# Fitting a nanobody to a DUF6950 protein

How do you cover exposed aromatic rings and a greasy stretch of helix while satisfying the charges and backbone groups beside them? That is the problem posed by this site on a DUF6950 domain-containing protein from a marine sediment metagenome. Every structure and binding outcome here is a computer prediction, with nothing measured in a lab.

The target sequence: MSSLRIKRLPDWPIRLNEYIVKAQSEQFDLGTHDCCTFAAGAVEAMTGVDPMADFRGKYDGWKSALKALKKIGKGELYDTLKDKFGEPLRGVYAHKGDVVMYEDCCGIYLSRFGMFIGENGIAYVRLRHLEHTFRIPY

The starting nanobody: QVQLQESGGGLVQAGGSLRLSCAGSGRTDDIVQVAWFRQAPGKEREFVSSIIFGVNIKVYRDSVKGRFTIARDNAANAVYLQMNSLKPEDTAVYYCAAKVYEGEGPYWGQGTQVTVSS

Here is the predicted structure of the unmutated complex.
Amino acid sequence: MSSLRIKRLPDWPIRLNEYIVKAQSEQFDLGTHDCCTFAAGAVEAMTGVDPMADFRGKYDGWKSALKALKKIGKGELYDTLKDKFGEPLRGVYAHKGDVVMYEDCCGIYLSRFGMFIGENGIAYVRLRHLEHTFRIPY
Amino acid sequence: QVQLQESGGGLVQAGGSLRLSCAGSGRTDDIVQVAWFRQAPGKEREFVSSIIFGVNIKVYRDSVKGRFTIARDNAANAVYLQMNSLKPEDTAVYYCAAKVYEGEGPYWGQGTQVTVSS
């Protein structure tokens, strides 16, 4: 069962596109612009709910991020996402706007790929390589 | 491997237009995003515009919005930057860069000079 009760707003596709445009120019920075804050920002744009409100201001490096996952989350990123969004589907079932996972990072699925923010900039991962998808309810 | 080649640069008077082309070769079906950057002498390279393939999301630097248009031509395997109402401050070497699926790159072109005289 998910701990969040969220639903996409009627104009979620427009809101998502506007958020993606804005995010293109932001620089990687743990705690303010990373794969998790990027995915959470997209969910907030689509639903009006910040799924990582409990993590805001709680980490600014890898060591503090891992501590936050243990103290606030469910130990690991995967289990934390499962608690927030519910049981995932296999990555290949992703819909536009779903939260997806690849190589222990989370991102947002668009038409043909997952979009992720990493230390080396924006990464794009084909549908067939996505590991998990967390459905953001319609 | 992806190789990029810019073309279409040159000398133009202020108010004029140029169309830059970024032609790709190699494994071009792996390309998911193309961006244009520019670098004037003594300045850092700066973002100009980008397009994400498949979803057709286009981004522009504020100073070029309304004057520059980015577009993809699938048949020509190229991305164009149409530059209108050119100003002397647009003078720079323009580079295209491509990102490919699964985090490789970016791959850069060699650059094309754009010079806008008043």

Numbering runs sequentially along each chain, without an antibody scheme. At the start, all three binding loops, CDR1, CDR2 and CDR3, gather around the target's F113 and Y124. CDR2 also reaches the helix bearing target I20, V21 and Q24, while binder D30 and E102 form salt bridges with target R126. Each mutant is made from the parent sequence, meaning the best design so far, and compared with it.

## The central strand and the neighbouring helix

Should we worry about Q to M at position 33, K to D at position 99 and G to S at position 103? Yes, binding is predicted to worsen. Binder M33 and D99 still lie against target Y124, but Q33's hydrogen bonds to target Q24 and Y124 disappear, as does K99's to the backbone of target I122. Neither replacement side chain can donate such a bond, which may explain the loss. Position 103 stays peripheral.

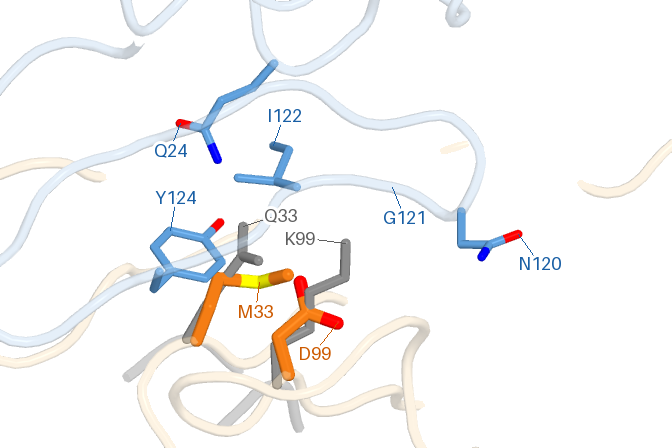
K to D at position 99 and Q to M at position 33 near target Q24, I122 and Y124, with old side chains gray, new ones orange and target residues blue. In every panel, a dashed line is a polar contact in that particular model; the description keeps to bonds found in a majority of the models.

What happens with I to M at position 57? Predicted binding improves, and this becomes the parent sequence. In CDR2, isoleucine rests on target I20, whereas methionine reaches both I20 and V21. Its longer, flexible chain probably fits this nonpolar face of the helix better. Contacts shift elsewhere too, with binder F37 meeting target F28 and CDR3 gaining hydrogen bonds to target N120.

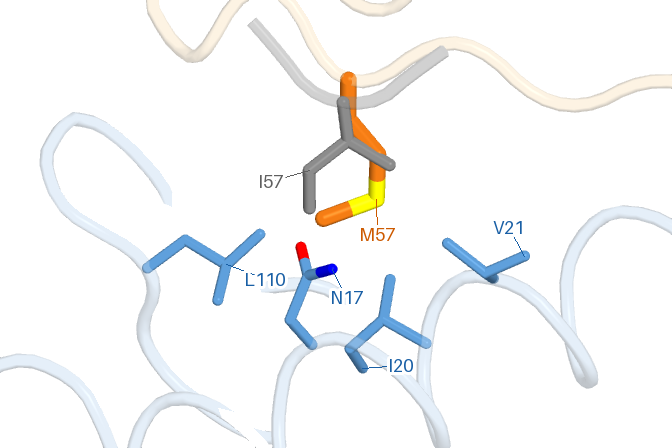
I to M at position 57, beside target N17, I20 and V21.

Is the complex favoured or disfavoured by D to A at position 30, Y to E at position 101 and E to D at position 102? Strongly disfavoured, in the prediction. All three original residues touch target R126, two through salt bridges, and binder Y101 also covers target F113 and Y124. The mutant cannot be placed reliably, so its contacts are unknown. Removing one acid, shortening another and replacing a ring with a charge plausibly dismantles this patch.

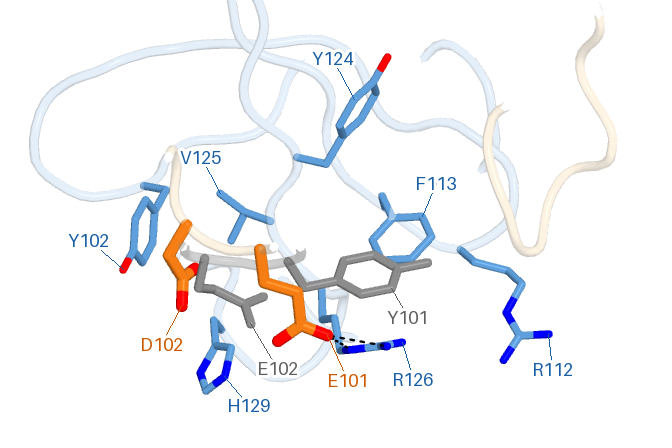
E to D at position 102 and Y to E at position 101, with target F113, Y124 and R126.

Is V to H at position 59 cause for concern? Yes, weaker binding is expected. The binder's valine sits against target V21 and Q24, while histidine keeps only V21. The contact with target F28 from binder F37 and the hydrogen bonds to target N120 also go, suggesting that the larger, polar ring unsettles the fit along the helix.

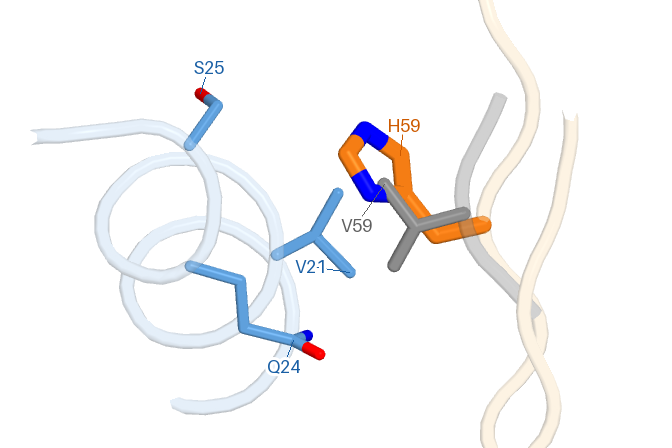
V to H at position 59, next to target V21, Q24 and S25.

## CDR3 and the target's loops

What comes of K to I at position 58, Y to W at position 101 and P to F at position 106? Modelled binding strengthens, and all three are carried forward. Binder W101 meets the same target residues as tyrosine did, F113, Y124 and R126, while positions 58 and 106 have no lasting contact before or after. Binder E104 gains packing against target G118 and N120, but binder D30 loses its salt bridge. These contacts single out no cause.

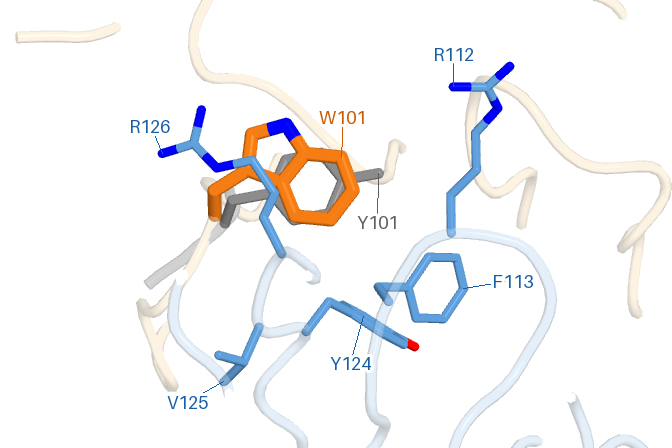
Y to W at position 101, among target F113, Y124 and R126.

Do G to D at position 54 and E to T at position 104 help or hinder the complex? They are predicted to help, and both join the parent sequence. Position 54 only grazes target R112 either way. Binder T104 gives up glutamate's packing on target G118 and N120 and its hydrogen bond to N120, so local contacts do not explain the gain. A new salt bridge from the binder's framework R61 to target D29 may contribute.

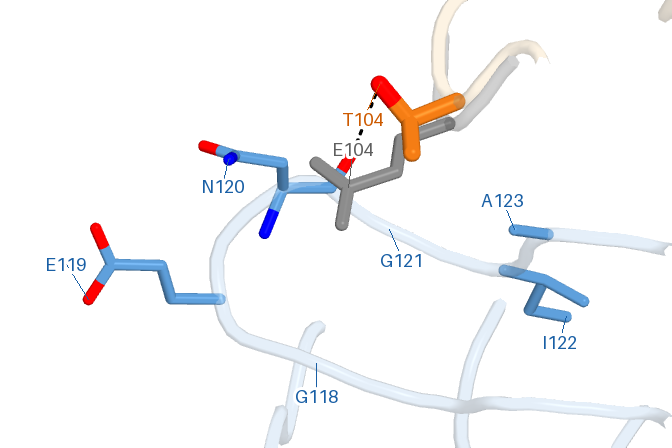
E to T at position 104, alongside target G118, N120 and I122.

## Around the target's aromatic rings

Could V to I at position 32 and D to S at position 54 harm binding? Yes, it is computed to weaken. Binder residue 32 lies on target Y124 in both forms, and S54 adds packing against target F113. Extra bulk at 32 or the loss of an acid near target R112 might matter, but the contacts leave this unresolved.

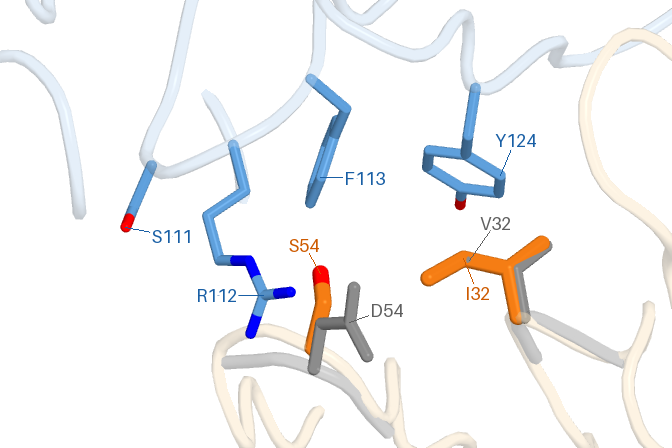
D to S at position 54 and V to I at position 32, near target R112, F113 and Y124.

How does binding respond to S to K at position 50, T to A at position 104 and F to P at position 106? It is predicted to fall sharply. Binder K50 hydrogen bonds to target Q24, which serine only skimmed, while A104 has no lasting contact. Target F28 loses the ring at binder position 106, which packs against it in the parent sequence, along with binder F37 and F47. Breaking up this aromatic cluster, perhaps aggravated by a charge nearby, is a likely cost.

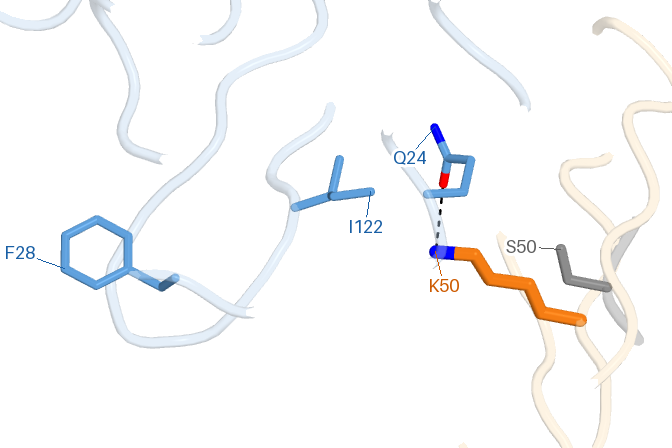
S to K at position 50, with target Q24, F28 and I122.

Is association favoured or disfavoured by V to L at position 55, W to Y at position 101 and G to R at position 103? Favoured, by prediction, and this mutant becomes the parent sequence. Binder L55 extends valine's contact with target F113 to L110 and S111, as might be expected of a longer nonpolar chain. Binder Y101 keeps tryptophan's partners, and R103 hardly engages. Binder D30 also regains its salt bridge to target R126 and Q33 its hydrogen bond to target Q24, so the credit cannot be divided.

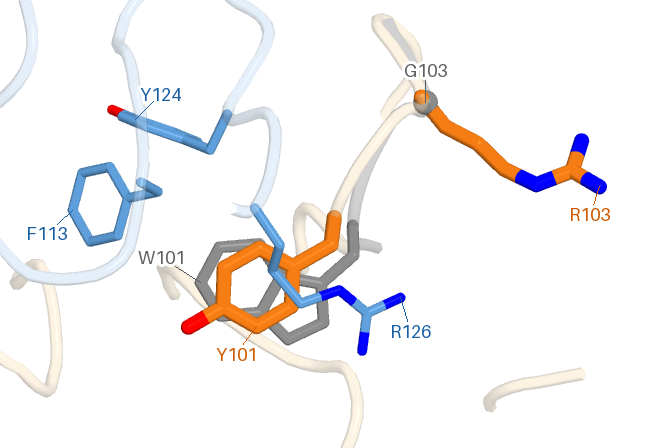
W to Y at position 101 and G to R at position 103, with target F113, Y124 and R126.

Should we be wary of D to P at position 30, S to Y at position 50 and D to G at position 54? Yes, predicted binding is far worse. Proline removes a salt bridge to target R126, and position 54 remains marginal. Binder Y50 packs against target Q24 and F28 and hydrogen bonds to Q24, but binder Q33 and V59 lose their hold on that glutamine. The big ring may be displacing its neighbours.

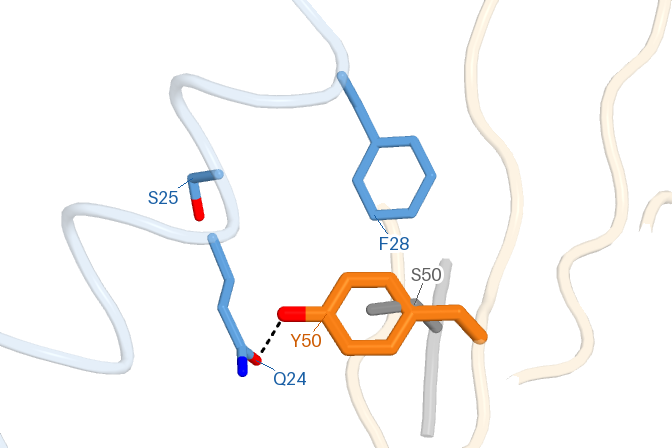
S to Y at position 50, beside target Q24, S25 and F28.

What if we make N to G at position 56 and F to Y at position 106? Computed binding is roughly unchanged, so the parent sequence stays. Binder position 56 has no stable partner in either form. Y106 only brushes target F28, where phenylalanine packed against it, so loosening this one contact appears tolerable.

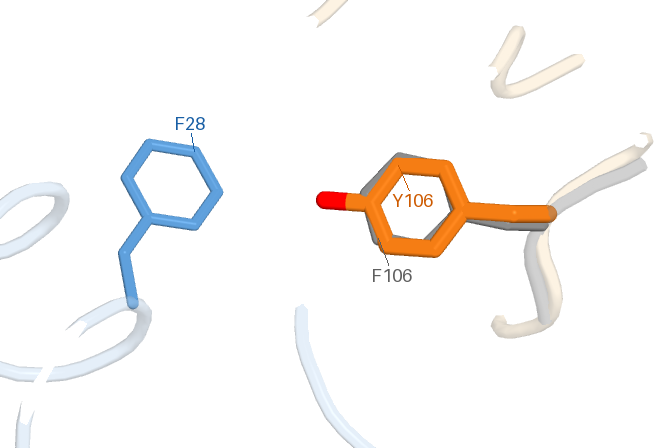
F to Y at position 106, near target F28.

Does the complex gain or lose from D to S at position 29, Q to P at position 33 and F to Y at position 106? Neither, in the prediction, and none is kept. Binder residue 29 stays off the target, and Y106 again sits loosely by target F28. Binder P33 drops the hydrogen bonds to target Q24 and Y124 but still rests on Y124. Those bonds look dispensable here, which shifts suspicion for the first mutant toward position 99.

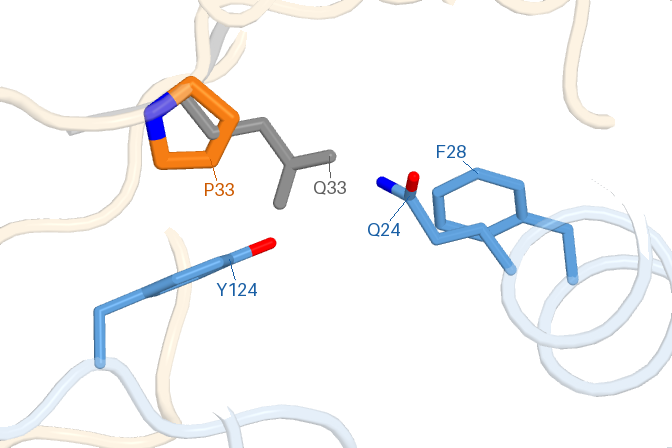
Q to P at position 33, with target Q24, F28 and Y124.

## The strand edge, the rim and the helix

Is there a risk in V to I at position 59, E to R at position 102 and R to Q at position 103? Yes, binding is expected to weaken. Positions 59 and 103 keep their contacts. Binder R102 retains the backbone pairing with target Y124 and hydrogen bonds to target H129, but loses glutamate's salt bridge to target R126 and its bond to that residue's backbone. Putting one positive charge beside another is the likeliest problem.

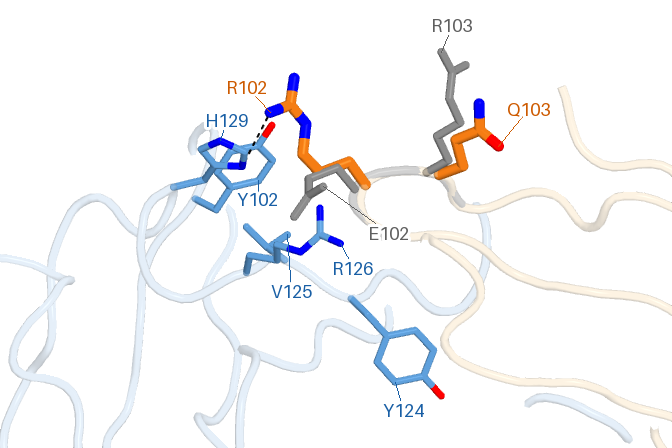
E to R at position 102 and R to Q at position 103, near target Y124, R126 and H129.

What does D to S at position 29 do alone? Very little to predicted binding, and the parent sequence stands. Neither side chain at this CDR1 position holds on to the target, so its charge seems unimportant.

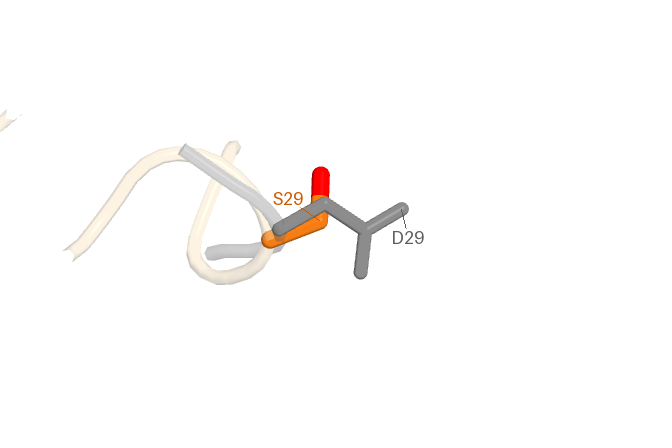
D to S at position 29, with no target residue close enough to draw.

Is complex formation helped or hindered by G to D at position 105? Neither, as modelled, and glycine stays. This CDR3 position has no persistent target contact before or after, which probably leaves room for an acid in the solvent.

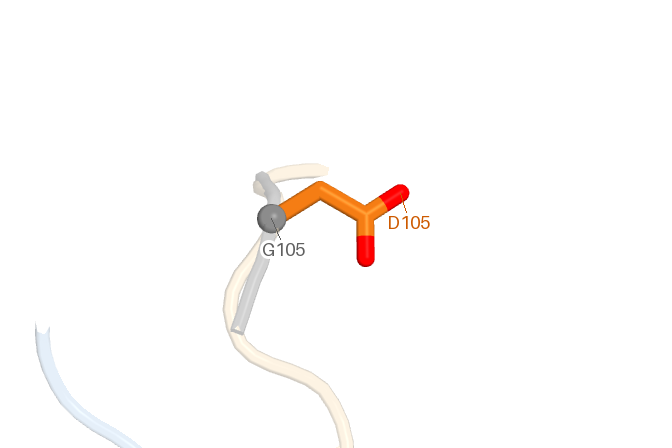
G to D at position 105, with no target residue in drawing range.

Need we worry about Q to E at position 33, D to G at position 54 and M to I at position 57? Yes, a large loss of binding is predicted. Binder I57 keeps target I20 but gives up methionine's reach to N17 and V21. Binder E33 still bonds to target Y124 but no longer to Q24, and G54 remains at the fringe. The earlier single change at 57 suggests that losing methionine hurts, though the new charge at 33 and the missing acid at 54 may add to it.

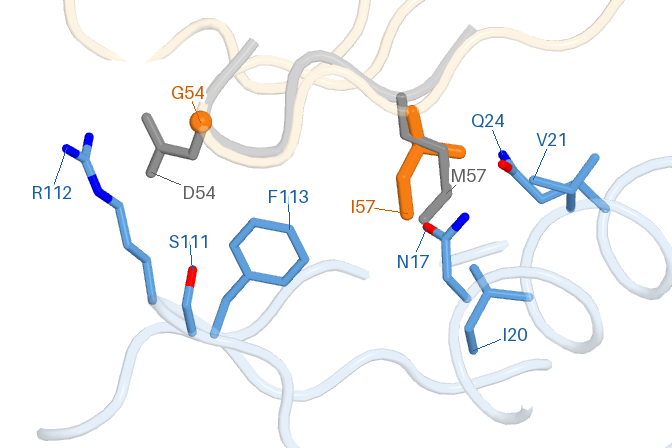
M to I at position 57 and D to G at position 54, with target N17, I20, V21 and R112.

What follows from R to M at position 103? Predicted binding stays about level, and arginine is retained. Both binder side chains merely graze target I122 and A123, so a positive charge here appears unnecessary.

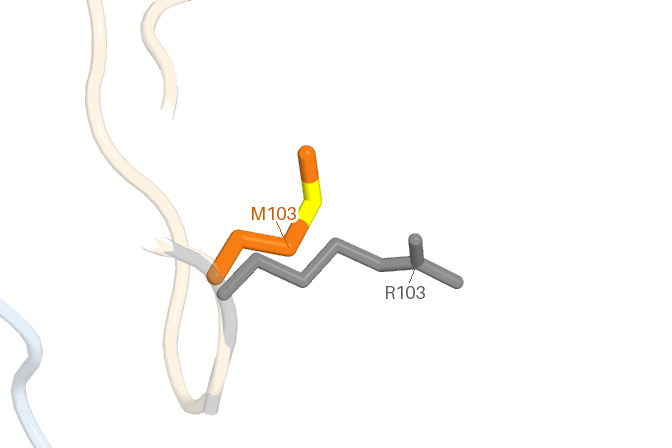
R to M at position 103, with no target residue near enough to show.

## What this surface wants

The best design overall is the mutant that introduced L55, and it is predicted to bind far better than the starting nanobody. It carries D54, L55, M57, I58, R103, T104 and F106, with position 101 back to tyrosine.

Its sequence: QVQLQESGGGLVQAGGSLRLSCAGSGRTDDIVQVAWFRQAPGKEREFVSSIIFDLNMIVYRDSVKGRFTIARDNAANAVYLQMNSLKPEDTAVYYCAAKVYERTGFYWGQGTQVTVSS

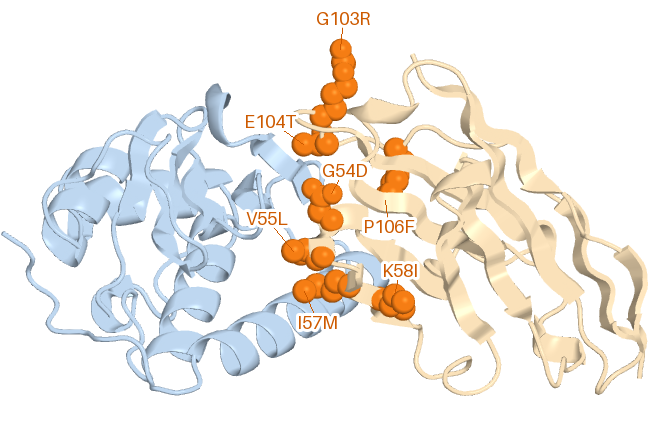
The whole final complex, with the target pale blue, the binder pale orange and side chains that differ from the start as orange spheres.

The predictions favour a nonpolar cover over target F113 and Y124, supplied by binder V32, I52, L55 and an aromatic ring at 101. Along the target's helix, they prefer flexible methionine to isoleucine at binder position 57 and compact valine to histidine at 59, both preferences resting on single changes. Binder F47 and F106 give target F28 aromatic company.

Around that core, the favoured design pairs binder acids D30 and E102 with target R126, binder R61 with target D29, and binder K99 with the backbone of target I122. Binder positions 29, 56, 103 and 105 look more forgiving.

The predictions argue against bulky residues at binder position 50, acids at 99 or 101, a shortened or reversed charge at 102, and giving up D54, although each warning comes from mutants with several changes. They also discourage chasing a new hydrogen bond at the expense of packing that is already in place.